# Editing a nanobody against an HPt domain protein

The target is an HPt domain-containing protein from Cereibacter changlensis, and the sequence shown may be just one domain of it. The site lies on helices that mix hydrophobic side chains with polar and charged ones, notably glutamates.

Target sequence: MIEWARVEELRSEVGPENFPEVVALFLEETDAAMAALNPDAGPAKVRQALHFLKGAALNLGLRGVVALCRQEERCATCGSPIPFDFVALTDTYLRSRAELLAGLPDEIPGQIRNSASASSPVISR

Starting nanobody (VHH): QVQLQESGGGLVQAGGSLRLSCAASGNISDGRIMGWYRQAPGKEREFVAAISRSGRTKYADSVKGRFTISRDNAKNTVYLQMNSLKPEDTAVYYCASVNADYWGQGTQVTVSS

Folding the sequences together gives this model.
Amino acid sequence: MIEWARVEELRSEVGPENFPEVVALFLEETDAAMAALNPDAGPAKVRQALHFLKGAALNLGLRGVVALCRQEERCATCGSPIPFDFVALTDTYLRSRAELLAGLPDEIPGQIRNSASASSPVISR
Amino acid sequence: QVQLQESGGGLVQAGGSLRLSCAASGNISDGRIMGWYRQAPGKEREFVAAISRSGRTKYADSVKGRFTISRDNAKNTVYLQMNSLKPEDTAVYYCASVNADYWGQGTQVTVSS
């Protein structure tokens, strides 16, 4: 789920000439953050990683991803060890990423498209 | 609240170098991408460079190969090394978050021919 108004604000801010490469920069950073998630890393490291991912997702208007990260932050504040749903996060990100790329088919460098395909996020099968 | 303060601007001869610094008063490494913009007199503000927390970079074509953006996350500081300066690089340079939530006041760079 994409906040397209946010995407258009970014396009206006950086200019149409720079927008494809700036989006690629955001996606590369977010892809790396997703690939580095480790459900077994312990609660503090997981929270730190999700906080970082939330910041990256806000820049791209990835509303679904932001909502999941905020839900974990609420649970951490209350002190309860509630299991975080990494499968839902991964699915939400992959769907949001595909929706974003489908809305910008001629504006995203082929390197970022190919890199995401070649570096498939770790998901349970 | 994040406050950004640029420094390092000035007058330089064409072909010379300057290094701009952007000191942040708050944490800028929470996933936000930082960057530099510039605005010449009578022109629209334009994108110059961006850097992610992990160090990935993007440059406008007009500055590729001449400018280098870097960051020191421990110091909450972003840098722009500007080499081989040209008169057309004359502008006020702004440090900002790329999605424009936070802006500095700007620092003047003047490149004389």
């Amino acid at each position: 789920m994409i906040e397209w108004a946010r995407v258009e604000e970014l396009r206006s801010e950086v200019g149409p000439e720079n927008f494809p490469e700036v989006v690629a920069l955001f996606l590369e950073e977010t892809d790396a953050a997703m690939a580095a998630l480790n459900p077994d890393a312990g609660p503090a490291k997981v929270r730190q990683a999700l906080h970082f991912l939330k910041g990256a997702a806000l820049n791209l208007g990835l509303r679904g991803v932001v909502a999941l990260c905020r839900q974990e932050e609420r649970c951490a504040t209350c002190g309860s060890p509630i299991p975080f749903d990494f499968v839902a996060l991964t699915d939400t990100y992959l769907r949001s990423r595909a929706e974003l790329l489908a809305g910008l088919p001629d504006e995203i460098p082929g390197q970022i498209r190919n890199s995401a395909s070649a570096s498939s996020p770790v998901i349970s099968r | 609240q994040v406050q950004l303060q640029e420094s390092g601007g000035g007058l330089v001869q064409a072909g010379g170098s300057l290094r701009l610094s952007c000191a942040a008063s708050g944490n800028i490494s929470d996933g936000r991408i930082m960057g530099w913009y510039r605005q010449a007199p009578g022109k629209e503000r334009e994108f110059v460079a961006a850097i992610s927390r992990s160090g990935r970079t993007k440059y406008a074509d007009s500055v590729k190969g001449r400018f280098t953006i870097s960051r020191d996350n421990a110091k909450n500081t972003v840098y722009l090394q500007m080499n081989s300066l040209k008169p057309e690089d004359t502008a006020v340079y702004y440090c900002a978050s790329v999605n424009a939530d936070y802006w500095g006041q700007g620092t003047q760079v003047t490149v004389s021919s």

Numbering runs sequentially along each chain, not by an antibody scheme. Every structure and outcome here is a prediction, with no binding measured.

At the start, the binder's I33 and V98 rest on target F26, its CDR2 reaches target E21, E28 and E29, and its framework Y37 and F47 cover target E13, V14, N18 and V22. Each variant edits the running best, initially this design, and is compared with it.

## 1. D30→V

Binder D30, in CDR1, only grazes target H51, F52 and G55. What does a hydrophobic valine do here?

Predicted affinity is essentially unchanged, and the edit is dropped. V30 packs against target H51 and F52, but this contact seems to add little.

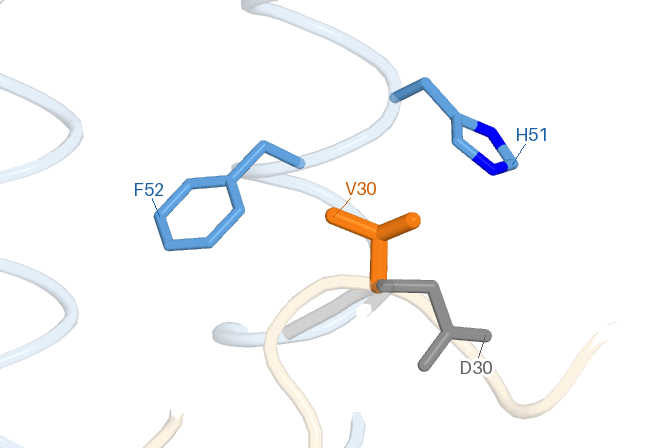
D30→V beside target H51 and F52, with the old side chain gray, the new one orange and target residues blue. The close-ups each come from a single predicted structure, whose polar contacts are dashed; the discussion ignores those that don't recur across predictions.

## 2. V98→I

Binder V98, in CDR3, packs against target F26. How does the slightly larger isoleucine compare?

The variant is predicted to bind more tightly and becomes the running best. I98 still meets F26, and binder N99 gains a hydrogen bond to the backbone of target R6. Binder A100 loses its packing on target E13, and D101 its salt bridge with R6. The gain may reflect a resettling of the loop as much as the added carbon.

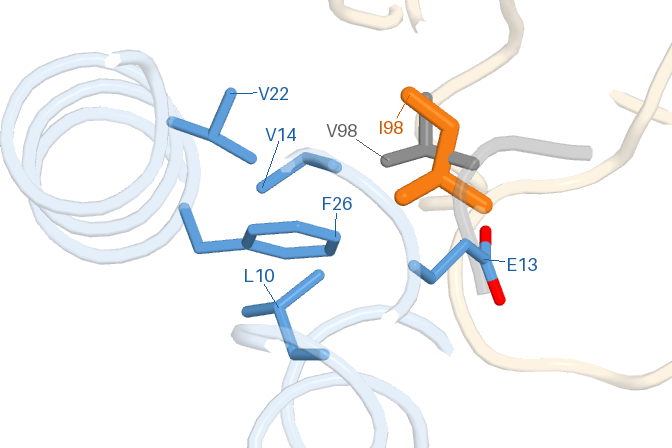
V98→I with target L10, E13, V14, V22 and F26.

## 3. N99→W

Binder N99, in CDR3, hydrogen-bonds to the backbone of target R6, L10 and N59, and through its own backbone to R6 and E13. It also packs on L10. What happens with tryptophan instead?

Predicted affinity decreases, so N99 stays. W99 packs against target R6, L10, N59 and L60, but only its backbone bond to R6 survives. A bulky ring probably cannot replace a small amide that both donates and accepts hydrogen bonds.

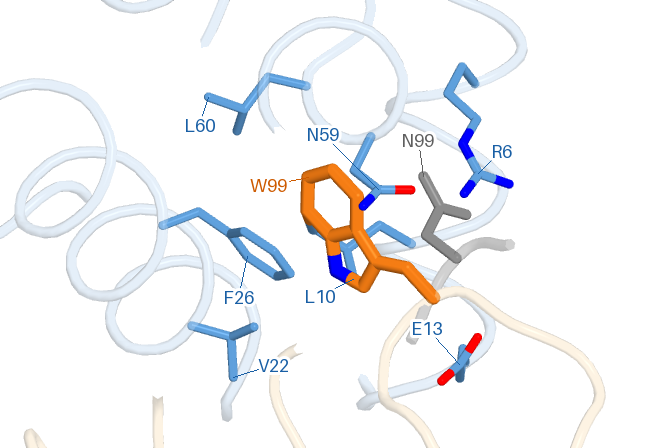
N99→W with target R6, L10, E13, V22, F26, N59 and L60.

## 4. I33→V

Binder I33, in CDR1, lies against target L25 and F26. Does trimming it to valine matter?

The variant is predicted to bind about as well and is not kept. V33 touches the same residues, while binder D30 gains a hydrogen bond to target H51. Either branched hydrophobic side chain appears to suit this patch.

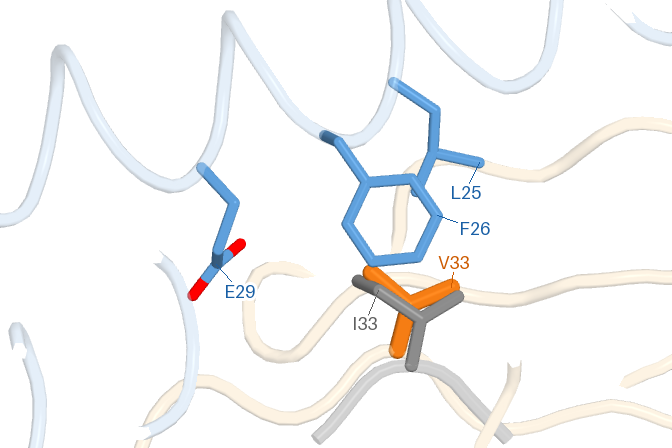
I33→V with target L25, F26 and E29.

## 5. A100→S

Binder A100, in CDR3, just brushes target N59. What does the hydroxyl of serine change?

The computed effect is neutral, and A100 stays. S100 makes only glancing contact with target R6 and E13, so the hydroxyl apparently finds no steady partner.

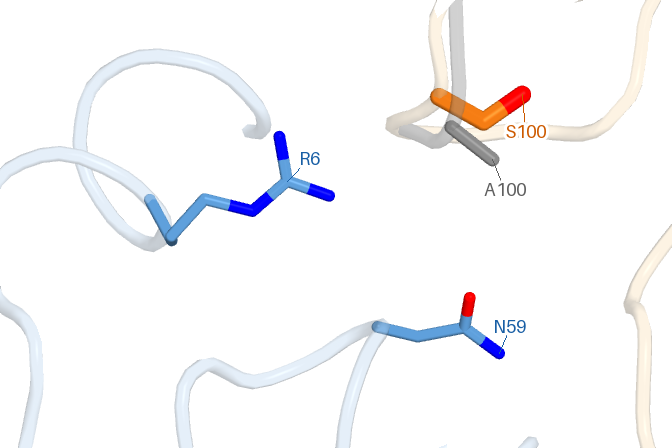
A100→S near target R6 and N59.

## 6. K58→H

In the running best, binder K58, in CDR2, packs against target E21 and L25. How does histidine fare in its place?

Predicted affinity increases, and H58 is carried forward. It hydrogen-bonds to target N18 and packs on N18 and E21. A compact ring may sit against this surface better than a flexible lysine.

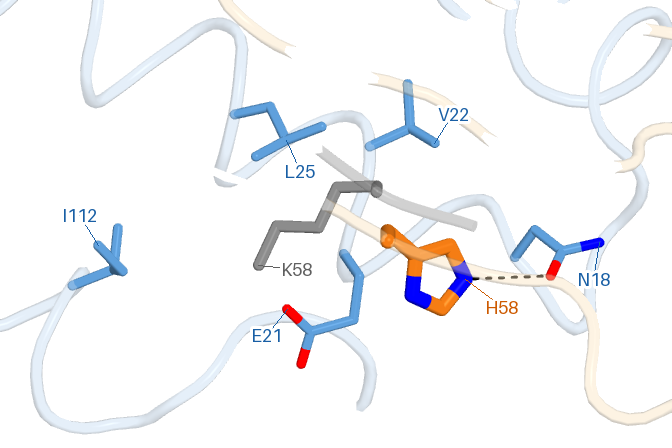
K58→H with target N18, E21, V22, L25 and I112.

## 7. A50→F

Binder A50, in CDR2, lightly touches target L25. What follows from putting phenylalanine there?

The edit is computed to be strongly unfavorable and is discarded. The variant has no reliable pose, so its contacts cannot be read. Plausibly, the ring needs more room than the interface leaves here.

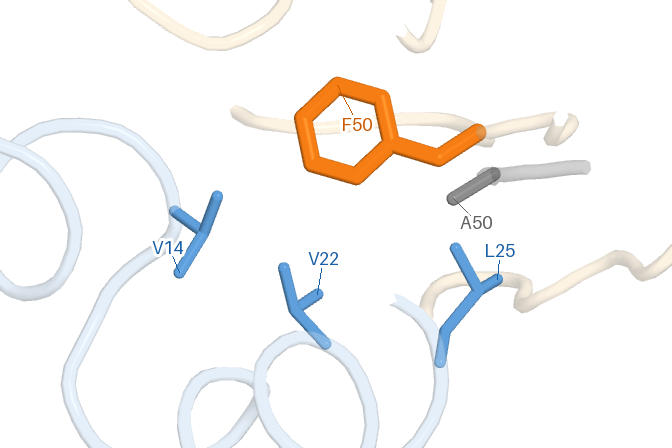
A50→F with target V14, V22 and L25.

## 8. T57→I

Binder T57, in CDR2, also has only faint contact with target L25. Does isoleucine make a difference?

Predicted affinity holds steady, so T57 remains. I57 is no more engaged with L25, which suggests that this side chain lies mostly outside the interface.

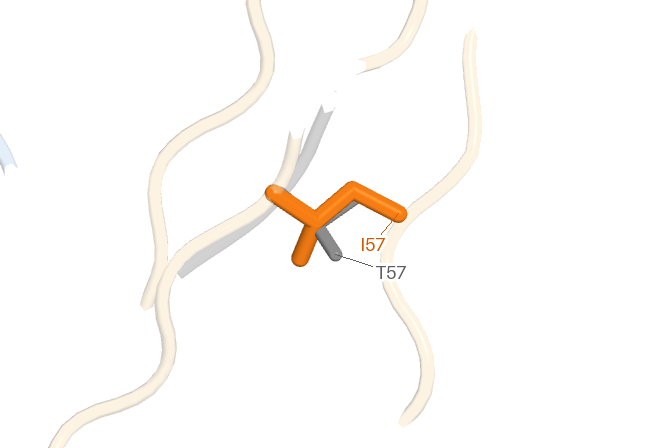
T57→I, with no target residue close enough to draw.

## 9. G31→E and S52→M

Binder G31, in CDR1, skims target F52 and A56, while binder S52, in CDR2, packs against target E29. What do glutamate at 31 and methionine at 52 do together?

The variant is predicted to bind far more weakly, and neither edit is kept. No dependable pose emerges. Both edits add bulk, and E31 brings negative charge toward an acidic site, so either or both could be responsible.

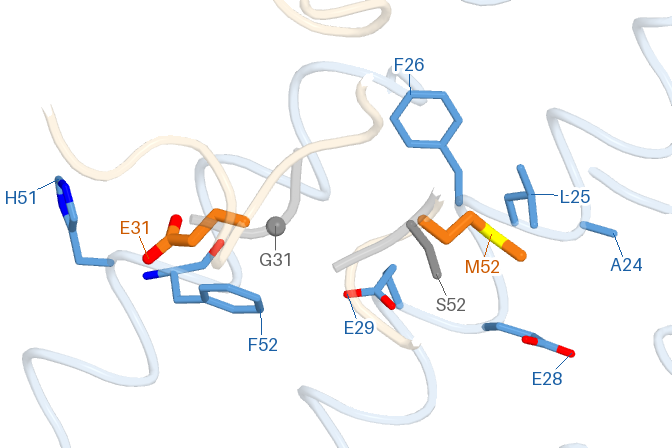
S52→M and G31→E laid onto the earlier design's pose, with target A24, L25, F26, E28, E29, H51 and F52.

## 10. R32→I and A100→S

Binder R32, in CDR1, and A100, in CDR3, each make marginal contact with target N59. How do isoleucine at 32 and serine at 100 fare as a pair?

Predicted affinity is higher, and both edits join the running best. I32 packs against target E29, F52 and A56, covering nonpolar surface, while S100 only grazes E13 and N59. Since A100→S alone was neutral on an earlier design, I32 is the likelier source of the gain, though it is never tried alone.

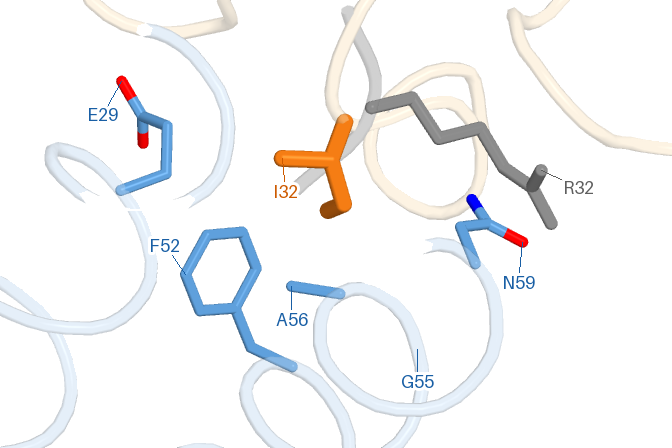
R32→I with target E29, F52, G55, A56 and N59.

## 11. I98→V

Binder I98 packs against target F26. What happens if it returns to valine now?

Predicted binding is much the same, and I98 is retained. V98 also packs on F26. Isoleucine's earlier advantage may depend on the rest of the binder, though the contacts do not show how.

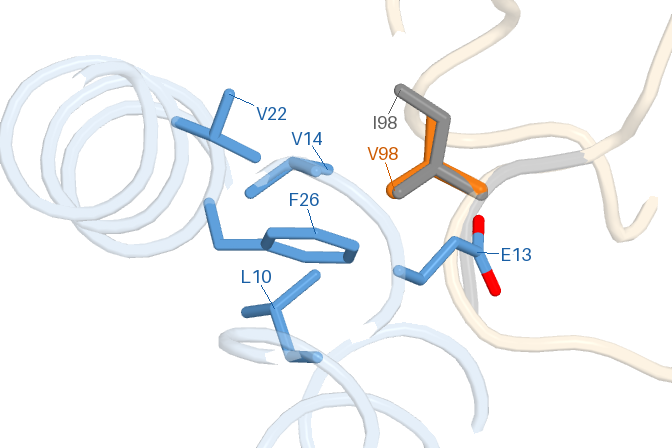
I98→V with target L10, E13, V14, V22 and F26.

## 12. R53→K

Binder R53, in CDR2, forms a salt bridge with target E29 and packs on target F52. How does lysine, also positive, compare?

The edit is computed to be neutral and is left behind. K53 keeps the F52 contact without the salt bridge, suggesting that the bridge contributes little.

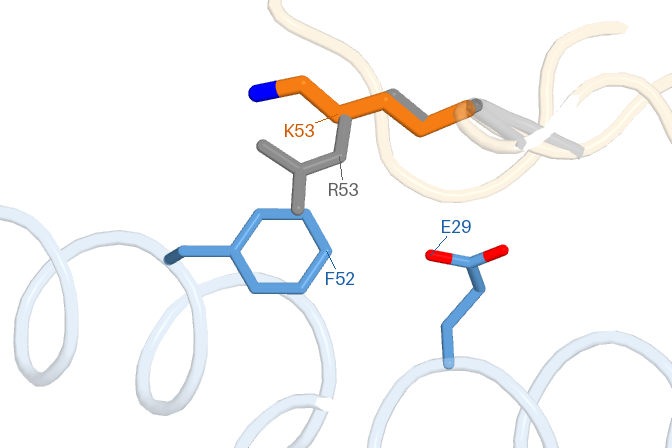
R53→K with target E29 and F52.

## 13. R53→L and I98→N

Binder R53 engages target E29 and F52, and binder I98 rests on target F26. What comes of leucine at 53 with asparagine at 98?

Predicted affinity is lower, and the running best stands. L53 keeps only the F52 contact, and N98 packs on target N59 instead of F26. Binder Y37 loses its hydrogen bond to target E13, and N99 its bonds to R6. A polar residue beside F26 may unsettle CDR3, but this variant cannot separate the edits.

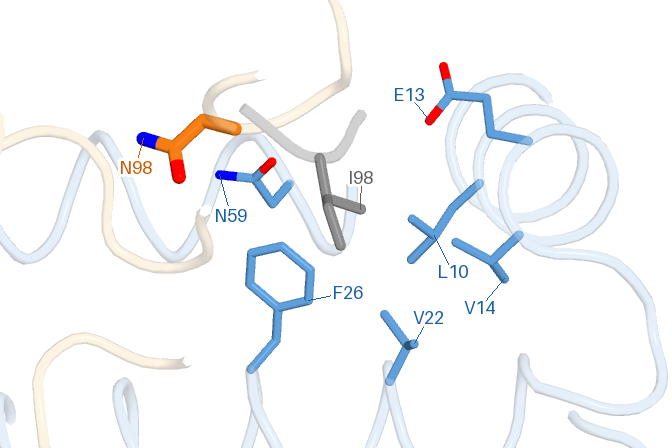
I98→N with target L10, E13, V14, V22, F26 and N59.

## 14. I33→E

Binder I33 covers target L25 and F26. What is the effect of a glutamate there?

Predicted affinity falls sharply, so I33 stays. E33 packs on target F26 and N59, close to the like charge of E29, and binder I32 loses its packing on E29, F52 and A56. New contacts, including a salt bridge from binder R45 to target E13, do not compensate. Charge repulsion and an acid on a hydrophobic patch are the likely costs.

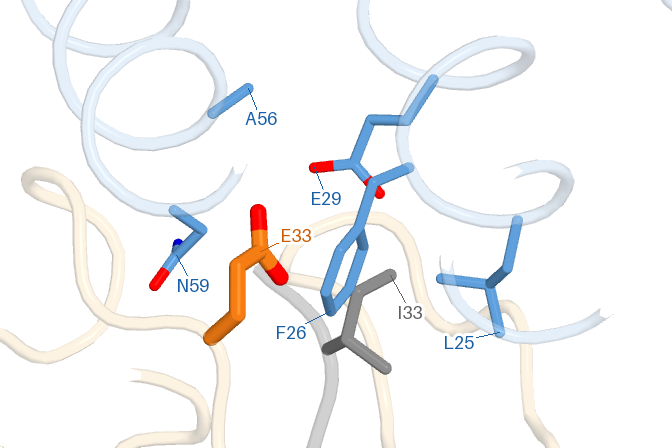
I33→E with target L25, F26, E29, A56 and N59.

## 15. R53→M

Binder R53 pairs with target E29 and leans on F52. How does uncharged methionine behave?

Predicted affinity hardly moves, and R53 remains. M53 only brushes those residues, so neither contact seems essential. This points to I98→N as the likelier problem in variant 13.

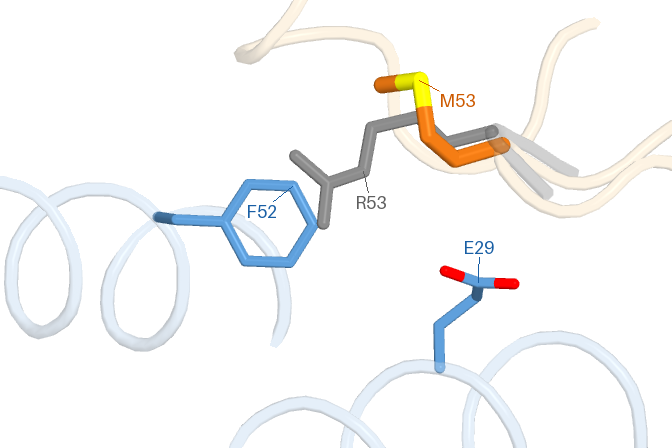
R53→M with target E29 and F52.

## 16. S29→R and H58→F

Binder S29, in CDR1, grazes target F52, while binder H58 hydrogen-bonds to target N18 and packs on N18 and E21. What do arginine at 29 and phenylalanine at 58 bring?

The variant is predicted to bind comparably, and neither edit is adopted. R29 has no lasting target contact. F58 packs on target N18, E21 and V22, and binder R56 gains a salt bridge with E21 and packing on L25. These contacts may offset the lost hydrogen bond.

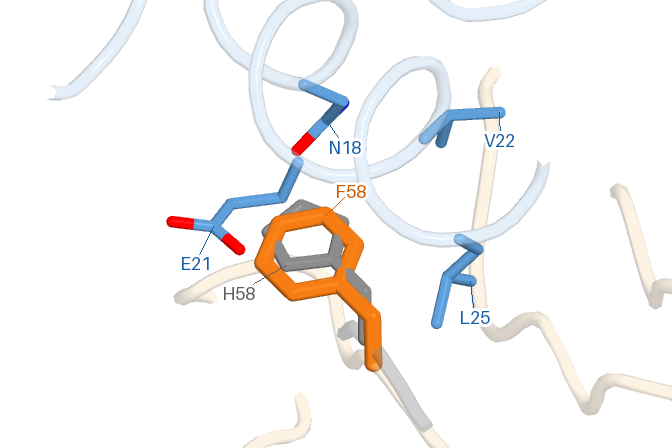
H58→F with target N18, E21, V22 and L25.

## The overall best design

Variant 10 is the best overall, carrying R32→I, K58→H, V98→I and A100→S. It is predicted to bind far more tightly than the start, with a confidently modelled interface.

Final sequence: QVQLQESGGGLVQAGGSLRLSCAASGNISDGIIMGWYRQAPGKEREFVAAISRSGRTHYADSVKGRFTISRDNAKNTVYLQMNSLKPEDTAVYYCASINSDYWGQGTQVTVSS

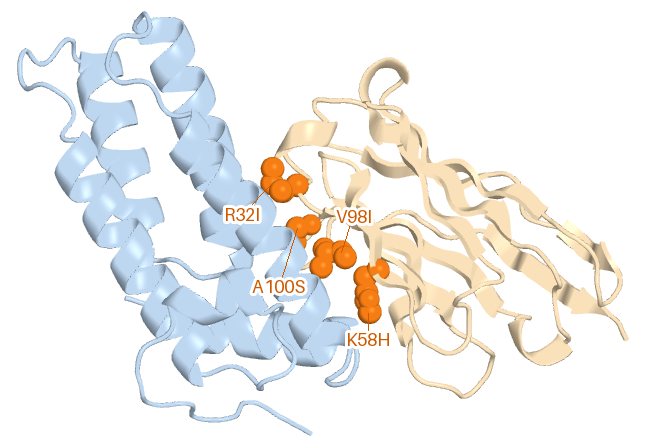
The whole final complex, target pale blue and binder pale orange, with side chains that differ from the start as orange spheres.

## What this target wants from a binder

The predictions favor branched hydrophobic side chains at binder positions 33 and 98, against target L25 and F26, and probably at 32, against F52 and A56. They favor asparagine at 99 for bonding to the target backbone, and a ring such as histidine at 58 beside target N18 and E21.

In the final model, binder S52 and S54 hydrogen-bond to target E29, R56 pairs with E28, Y37 and W103 meet E13, and F47 covers V14, N18 and V22. None of these is edited alone, so their individual worth is unknown. Binder positions 30, 53, 57 and 100 appear tolerant.

The predictions argue against an acid at 33, a large aromatic at 50 or 99, and glutamate at 31 combined with methionine at 52. A polar residue at 98 is probably best avoided too.